# A helical minibinder against a killifish CARD domain

The target, from a CARD domain-containing protein of Fundulus heteroclitus: ITRVSADEQLREHRTKIIDGISEPVLKSLLDKLLEIEVLSDAEREEIEKEKTRGDKARVLVDMVRRKGNDASSDMIHLLTELDPFFSEHLGLM

The starting design, an 88-residue minibinder: HYDSPEDILREARRRIRRYVRRARRRGIDEEDAYNFFDDLLNDFYDEFDRLYRRLYGEDEEYERRGYEYAIREAAELYEEFKRLLAAA

The site on the target is mostly helical and has two neighboring parts. One runs from Ser22, in a loop, through Pro24, Val25, Lys27 and Ser28 to Asp31. The other comprises Leu82, Pro84, Phe85, Glu88 and His89. The binder's helix 2 lies mainly against the target's Phe85, while its helix 3 spans both parts.

All structures and effects on binding described here are computed, reflecting how a structure prediction model judges the interface, and none is measured.

## Helix 2 at the target's Phe85

Step 1 combines Phe37Leu, Asp38Met and Leu41Glu, at binder positions that all rest against the target's Phe85. The combination is predicted to destabilize the complex severely and is dropped. No reliable binding arrangement emerges. Losing an aromatic ring may loosen the packing, and Glu41 may be repelled by the target's nearby Asp83, but the changes cannot be judged separately.

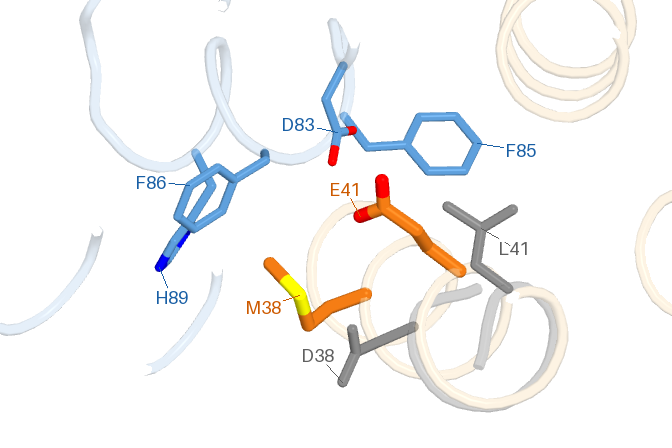
Leu41Glu and Asp38Met near the target's Asp83, Phe85, Phe86 and His89, with old side chains in gray, new ones in orange and target residues in blue. These views use one predicted model apiece and draw its polar contacts as dashes; the discussion ignores those that don't recur across predictions.

## The charged contacts of helix 3

Step 2 makes Tyr67Arg. The binder's tyrosine lies against the target's Pro24, Lys27 and Ser28 and hydrogen-bonds to Asp31. The variant comes out far ahead in the prediction and becomes the best design so far. Arg67 still packs against Pro24 and Lys27, but now hydrogen-bonds to Ser28 and forms a salt bridge with Asp31, while the binder's Tyr45 loses touch with the target's Ser22. Arginine probably suits this spot because its long stem can pack while its positive tip reaches the acid.

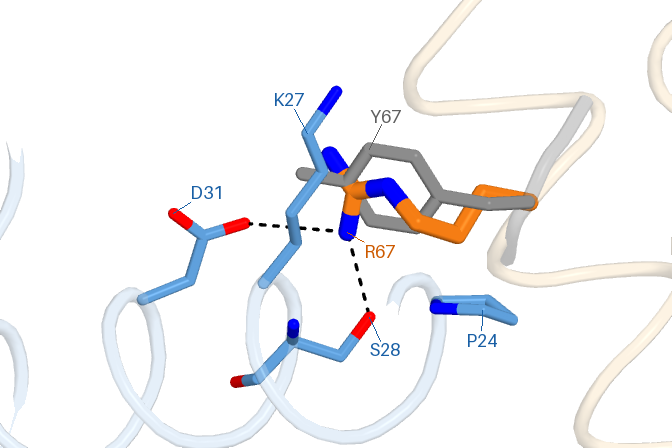
Tyr67Arg with the target's Pro24, Lys27, Ser28 and Asp31.

Step 3, Lys82Glu, reverses the charge of a binder lysine that forms a salt bridge with the target's Glu88. This is predicted to destabilize the complex greatly, so the lysine stays. The variant has no dependable pose, most likely because an attraction has become a repulsion between two acids.

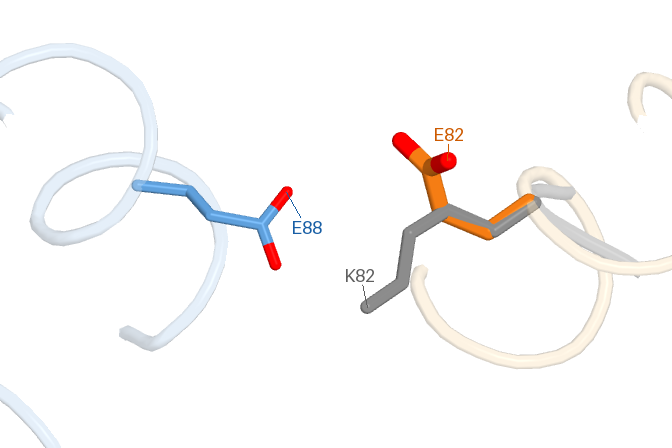
Lys82Glu near the target's Glu88, with the variant laid onto the earlier design's pose.

Step 4 pairs Leu55Gln, at a binder position without steady target contact, with Arg67Tyr, replacing the arginine that bonds to the target's Ser28 and Asp31. The pair falls far behind in the prediction and is discarded. The model cannot place this binder with confidence. Undoing step 2 plausibly explains much of the loss, but the starting design does find a pose with Tyr67, so Gln55 may add a cost of its own.

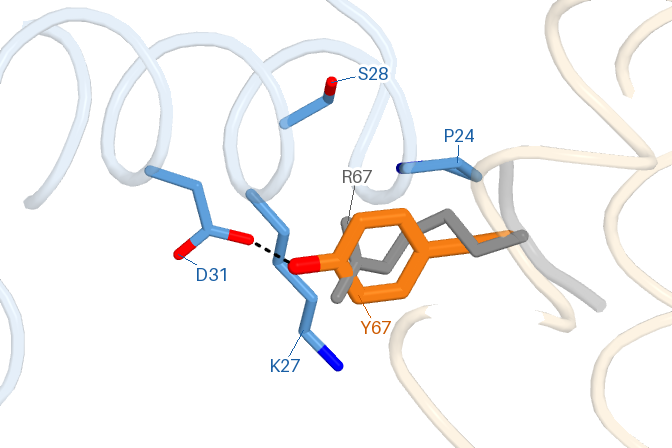
Arg67Tyr beside the target's Pro24, Lys27, Ser28 and Asp31.

In step 5, Glu58Asp alters a binder loop residue with no lasting target contact, and Arg67Asp puts an acid in place of the partner of the target's Asp31. A large destabilization of the complex is predicted, and neither change is kept. Asp58 makes no steady contact either. Asp67 touches the target's Pro24 and pairs with Lys27, but the bonds to Ser28 and Asp31 are gone. Tyr45 regains the target's Ser22, and the binder's Glu68 no longer sits close to Asp31. A salt bridge to Lys27 seems a poor substitute for what arginine provides.

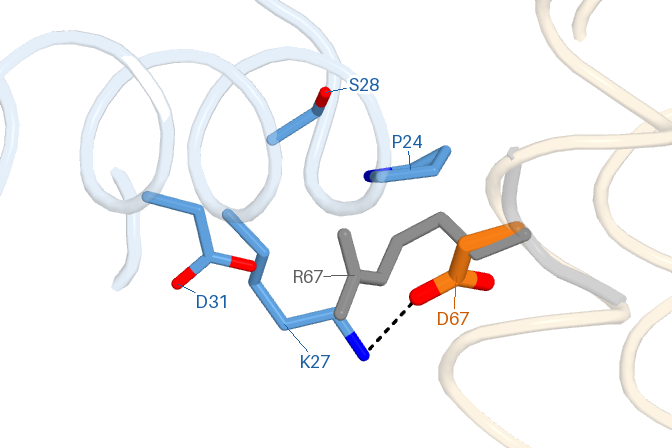
Arg67Asp among the target's Pro24, Lys27, Ser28 and Asp31.

Step 6 tries Arg67Val with Glu68Ile. Both old residues are near the target's Asp31, the arginine attracted to it and the glutamate sharing its charge. This variant comes out well behind in the prediction and is set aside. Val67 reaches only the target's Pro24, Ile68 has no steady partner, and Tyr45 again touches the target's Ser22. Any relief from removing the like charge is apparently outweighed by losing arginine's reach and polar bonds.

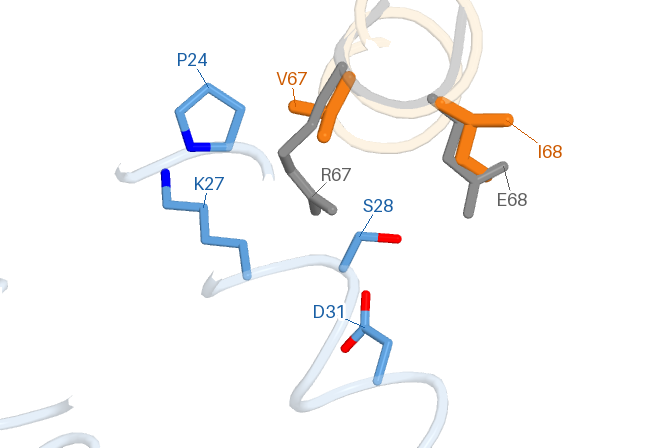
Arg67Val and Glu68Ile with the target's Pro24, Lys27, Ser28 and Asp31.

## Helix 2 along the target's aromatic patch

Step 7, Tyr34Phe, removes the hydroxyl from a binder ring that leans on the target's Phe85 and His89. The prediction is essentially level, and Tyr34 is retained. Phenylalanine keeps the same partners, suggesting that the hydroxyl adds little.

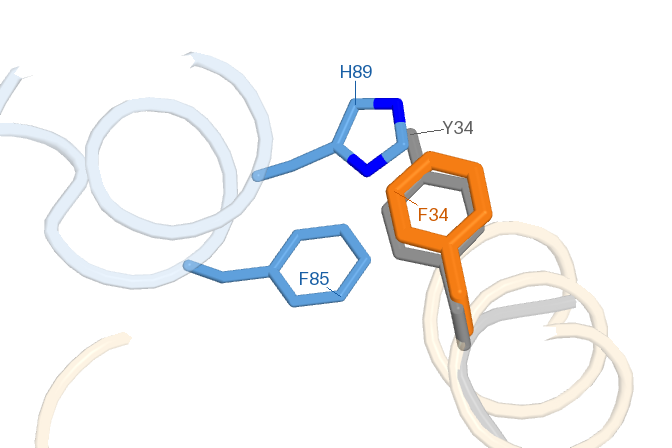
Tyr34Phe against the target's Phe85 and His89.

Step 8 is Asp38Trp, replacing a small binder acid that touches the target's Phe85. The predicted stability of the complex hardly moves, so Asp38 stays. Tryptophan keeps Phe85 and also reaches the target's Gly20 and Phe86. There seems to be room here, but a wider contact does not necessarily make a better interface.

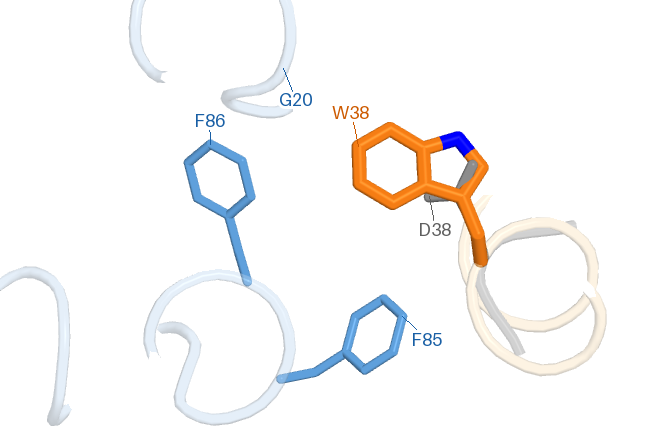
Asp38Trp with the target's Gly20, Phe85 and Phe86.

## Opposite the target's Lys27

Step 9 makes Glu63Phe, where the binder's glutamate forms a salt bridge with the target's Lys27. The change is predicted to destabilize the complex sharply and is not carried forward. Phe63 finds no steady partner. The hydrogen bond to the target's Ser28 also passes from the binder's Arg67 to Glu68. The loss probably reflects both the missing charge pair and this disturbance of its neighbors.

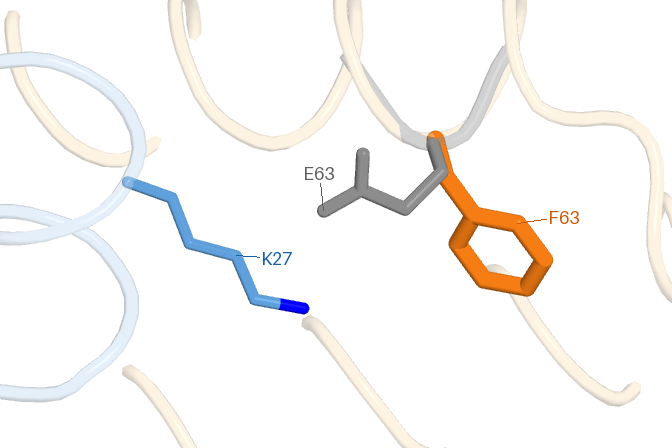
Glu63Phe near the target's Lys27.

## Around the target's Pro24, Pro84 and Phe85

Step 10 brings together Asn35Asp, Phe37Tyr and Ala74Val. Of the old residues, only Phe37 steadily touches the target, at Phe85. The trio comes out behind in the prediction and is dropped. Tyr37 still meets Phe85 and the other two remain out of steady contact, so the contacts do not explain the decline.

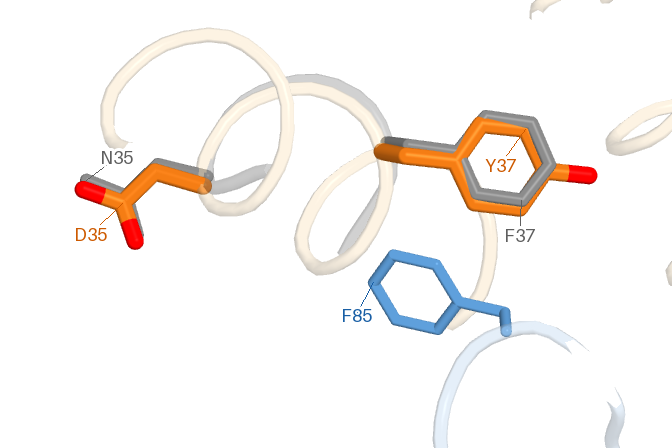
Phe37Tyr and Asn35Asp near the target's Phe85.

Step 11 combines Phe37Met, Tyr45Leu and Lys82Arg. The old residues engage the target's Phe85, Pro24 and Glu88, respectively. Together the changes are predicted to destabilize the complex heavily, and none is kept. No trustworthy pose is found. Since arginine preserves the charge at 82, the two lost rings are natural suspects, though no single change is isolated.

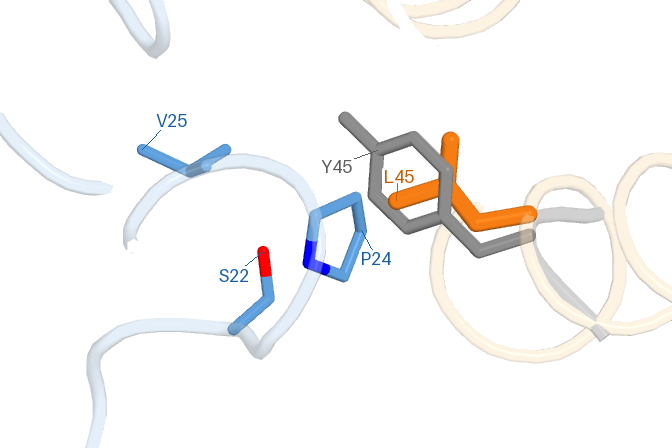
Tyr45Leu near the target's Ser22, Pro24 and Val25, with the variant laid onto the earlier design's pose.

Step 12 makes Tyr45Ile and Tyr78Val. The binder's Tyr45 rests on the target's Pro24, while Tyr78 covers Pro84, Phe85 and Glu88 and hydrogen-bonds to that glutamate. In the prediction this pair lands far behind, and both tyrosines stay. The binder's placement is again uncertain. Aromatic rings stack well on proline, and short branched side chains probably cannot cover the same surface; valine also cannot supply the hydrogen bond.

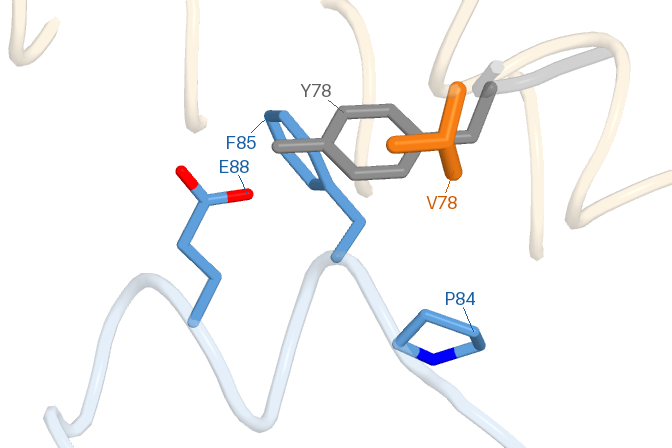
Tyr78Val with the target's Pro84, Phe85 and Glu88.

Step 13 introduces Asp38Arg and Leu41Arg, both at binder positions touching the target's Phe85. The variant comes out roughly even in the prediction and is not adopted. Both arginines maintain that contact, and Arg41 adds a salt bridge to the target's Asp83. Their stems may stand in for the old packing, with the new bridge perhaps offset by the cost of drawing charges out of water.

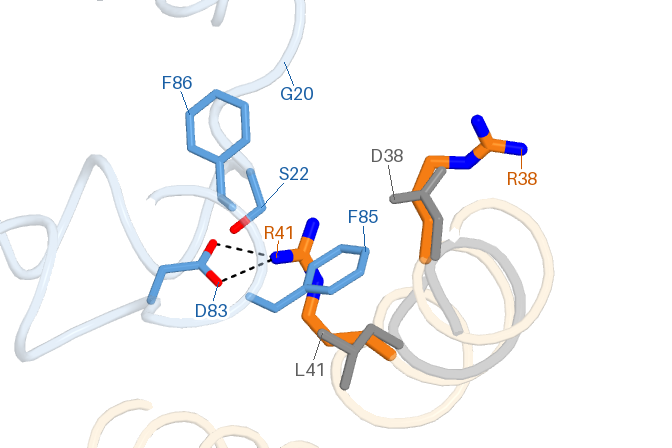
Leu41Arg and Asp38Arg with the target's Gly20, Ser22, Asp83, Phe85 and Phe86.

## Helix 3 over the target's Pro84 and Glu88

Step 14 joins Tyr2Phe, Tyr78Trp and Glu79Arg. Tyr2 and Glu79 have no steady target partners, whereas Tyr78 lies across the target's Pro84, Phe85 and Glu88. The set is predicted to stabilize the complex, and all three changes enter the best design so far. Trp78 preserves the packing and the hydrogen bond to Glu88, Arg79 just grazes Pro84, and Phe2 remains out of contact. The larger ring may cover the patch better, and a positive charge may suit its acidic surroundings, but the credit cannot be divided.

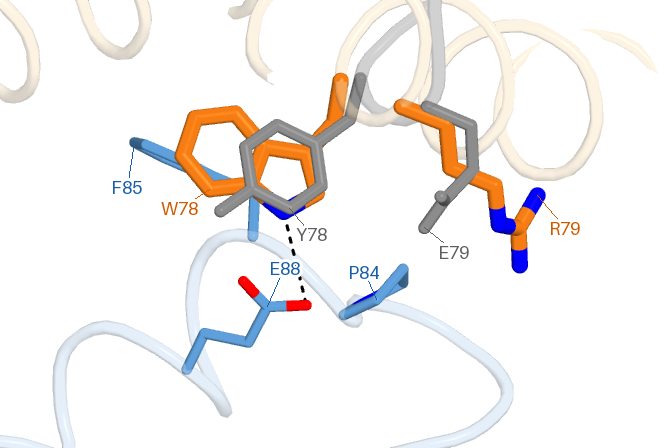
Tyr78Trp and Glu79Arg beside the target's Pro84, Phe85 and Glu88.

Step 15 tries Pro5Phe, Ala75Arg and Lys82Arg. Pro5 has no steady target contact, Ala75 sits against the target's Pro84, and Lys82 both packs and pairs with Glu88. The result comes out far behind in the prediction and is discarded. Phe5 gains no partner, Arg75 still touches Pro84 and Arg82 keeps the salt bridge, but the binder's Trp78 loses both its packing and its hydrogen bond with Glu88. Extra bulk at 75 or 82 may be displacing the tryptophan.

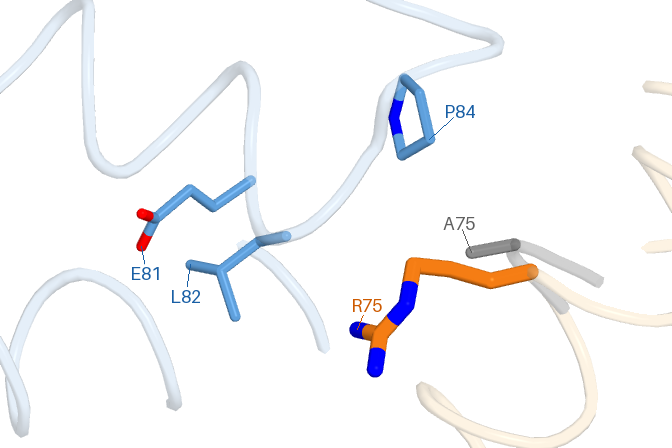
Ala75Arg near the target's Glu81, Leu82 and Pro84.

## The interface and its surroundings

Step 16 makes Ala23Thr in helix 1 and Glu47Ala in helix 2, where neither old residue steadily touches the target. The pair comes out ahead in the prediction and is carried forward in the best design so far. The new residues make no steady target contact either, so the interface offers no explanation; an effect on the binder's own fold or charge is possible.

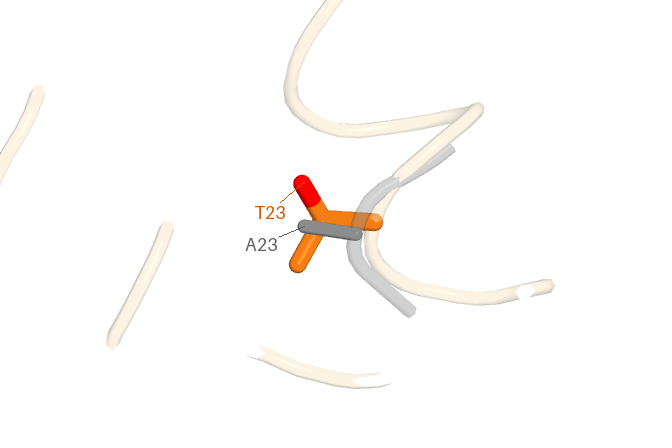
Ala23Thr, with no target residue close enough to be drawn.

Step 17 pairs Tyr34Lys with Ala75Val. The binder's tyrosine touches the target's Phe85 and His89, and its alanine touches Pro84. These changes are predicted to destabilize the complex and are left out. Both new residues keep those partners, but the binder's Ile71 loses the target's Val25, and Trp78 loses its hydrogen bond to Glu88. As in step 15, a larger residue at 75 may shift helix 3, although the lost ring at 34 could also matter.

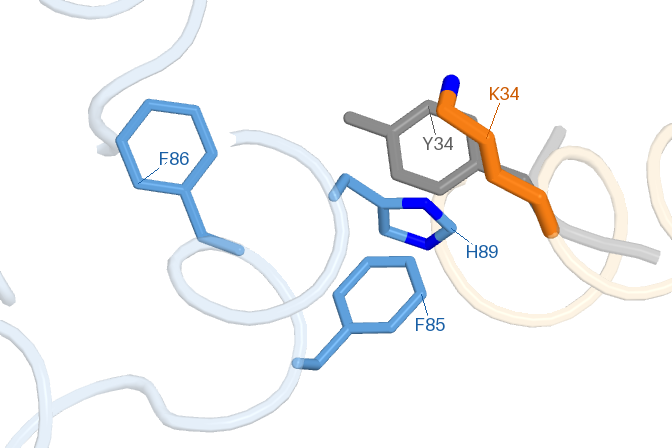
Tyr34Lys near the target's Phe85, Phe86 and His89.

## What this target wants from a binder

The best design overall is the one from step 16, carrying Tyr2Phe, Ala23Thr, Glu47Ala, Tyr67Arg, Tyr78Trp and Glu79Arg. It comes out far ahead of the start in the prediction, with a confidently modelled interface.

Its sequence: HFDSPEDILREARRRIRRYVRRTRRRGIDEEDAYNFFDDLLNDFYDAFDRLYRRLYGEDEEYERRGREYAIREAAELWREFKRLLAAA

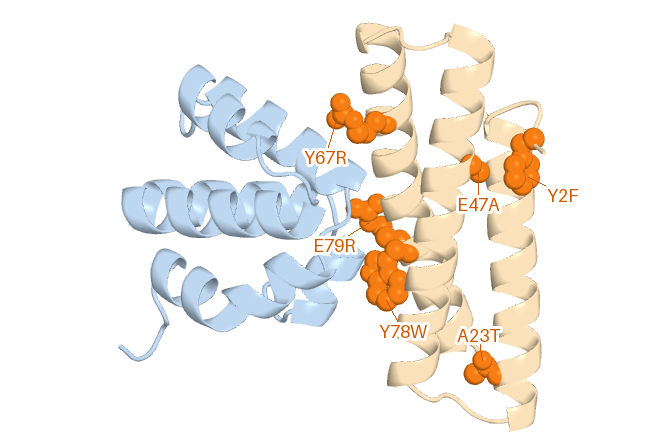
The whole final complex, with the target in pale blue, the binder in pale orange and side chains that differ from the start as orange spheres.

The predictions favor a nonpolar center flanked by complementary charges. The clearest preference is arginine at binder position 67, reaching the target's Ser28 and Asp31. They also favor keeping Lys82 opposite the target's Glu88, and Glu63, although its salt bridge to the target's Lys27 is not among the final design's contacts.

In the center, the favored design has a large ring able to donate a hydrogen bond at 78, over the target's Pro84, Phe85 and Glu88. It keeps Phe37 on the target's Phe85, Tyr45 on Pro24 and a small Ala75 on Pro84, though the evidence for all four positions comes from combined changes. The binder's Ile71, never varied, packs against the target's Pro24, Val25 and Leu82. Elsewhere around Phe85 there is latitude: binder position 34 accepts tyrosine or phenylalanine, 38 accepts very different side chains, and 41 tolerates arginine alongside Arg38.

The predictions argue against an acid at binder position 82 and against giving up Arg67 or Glu63. More tentatively, they disfavor an acid at 41, added bulk at 75, and aliphatic replacements for the rings at 34, 37, 45 and 78.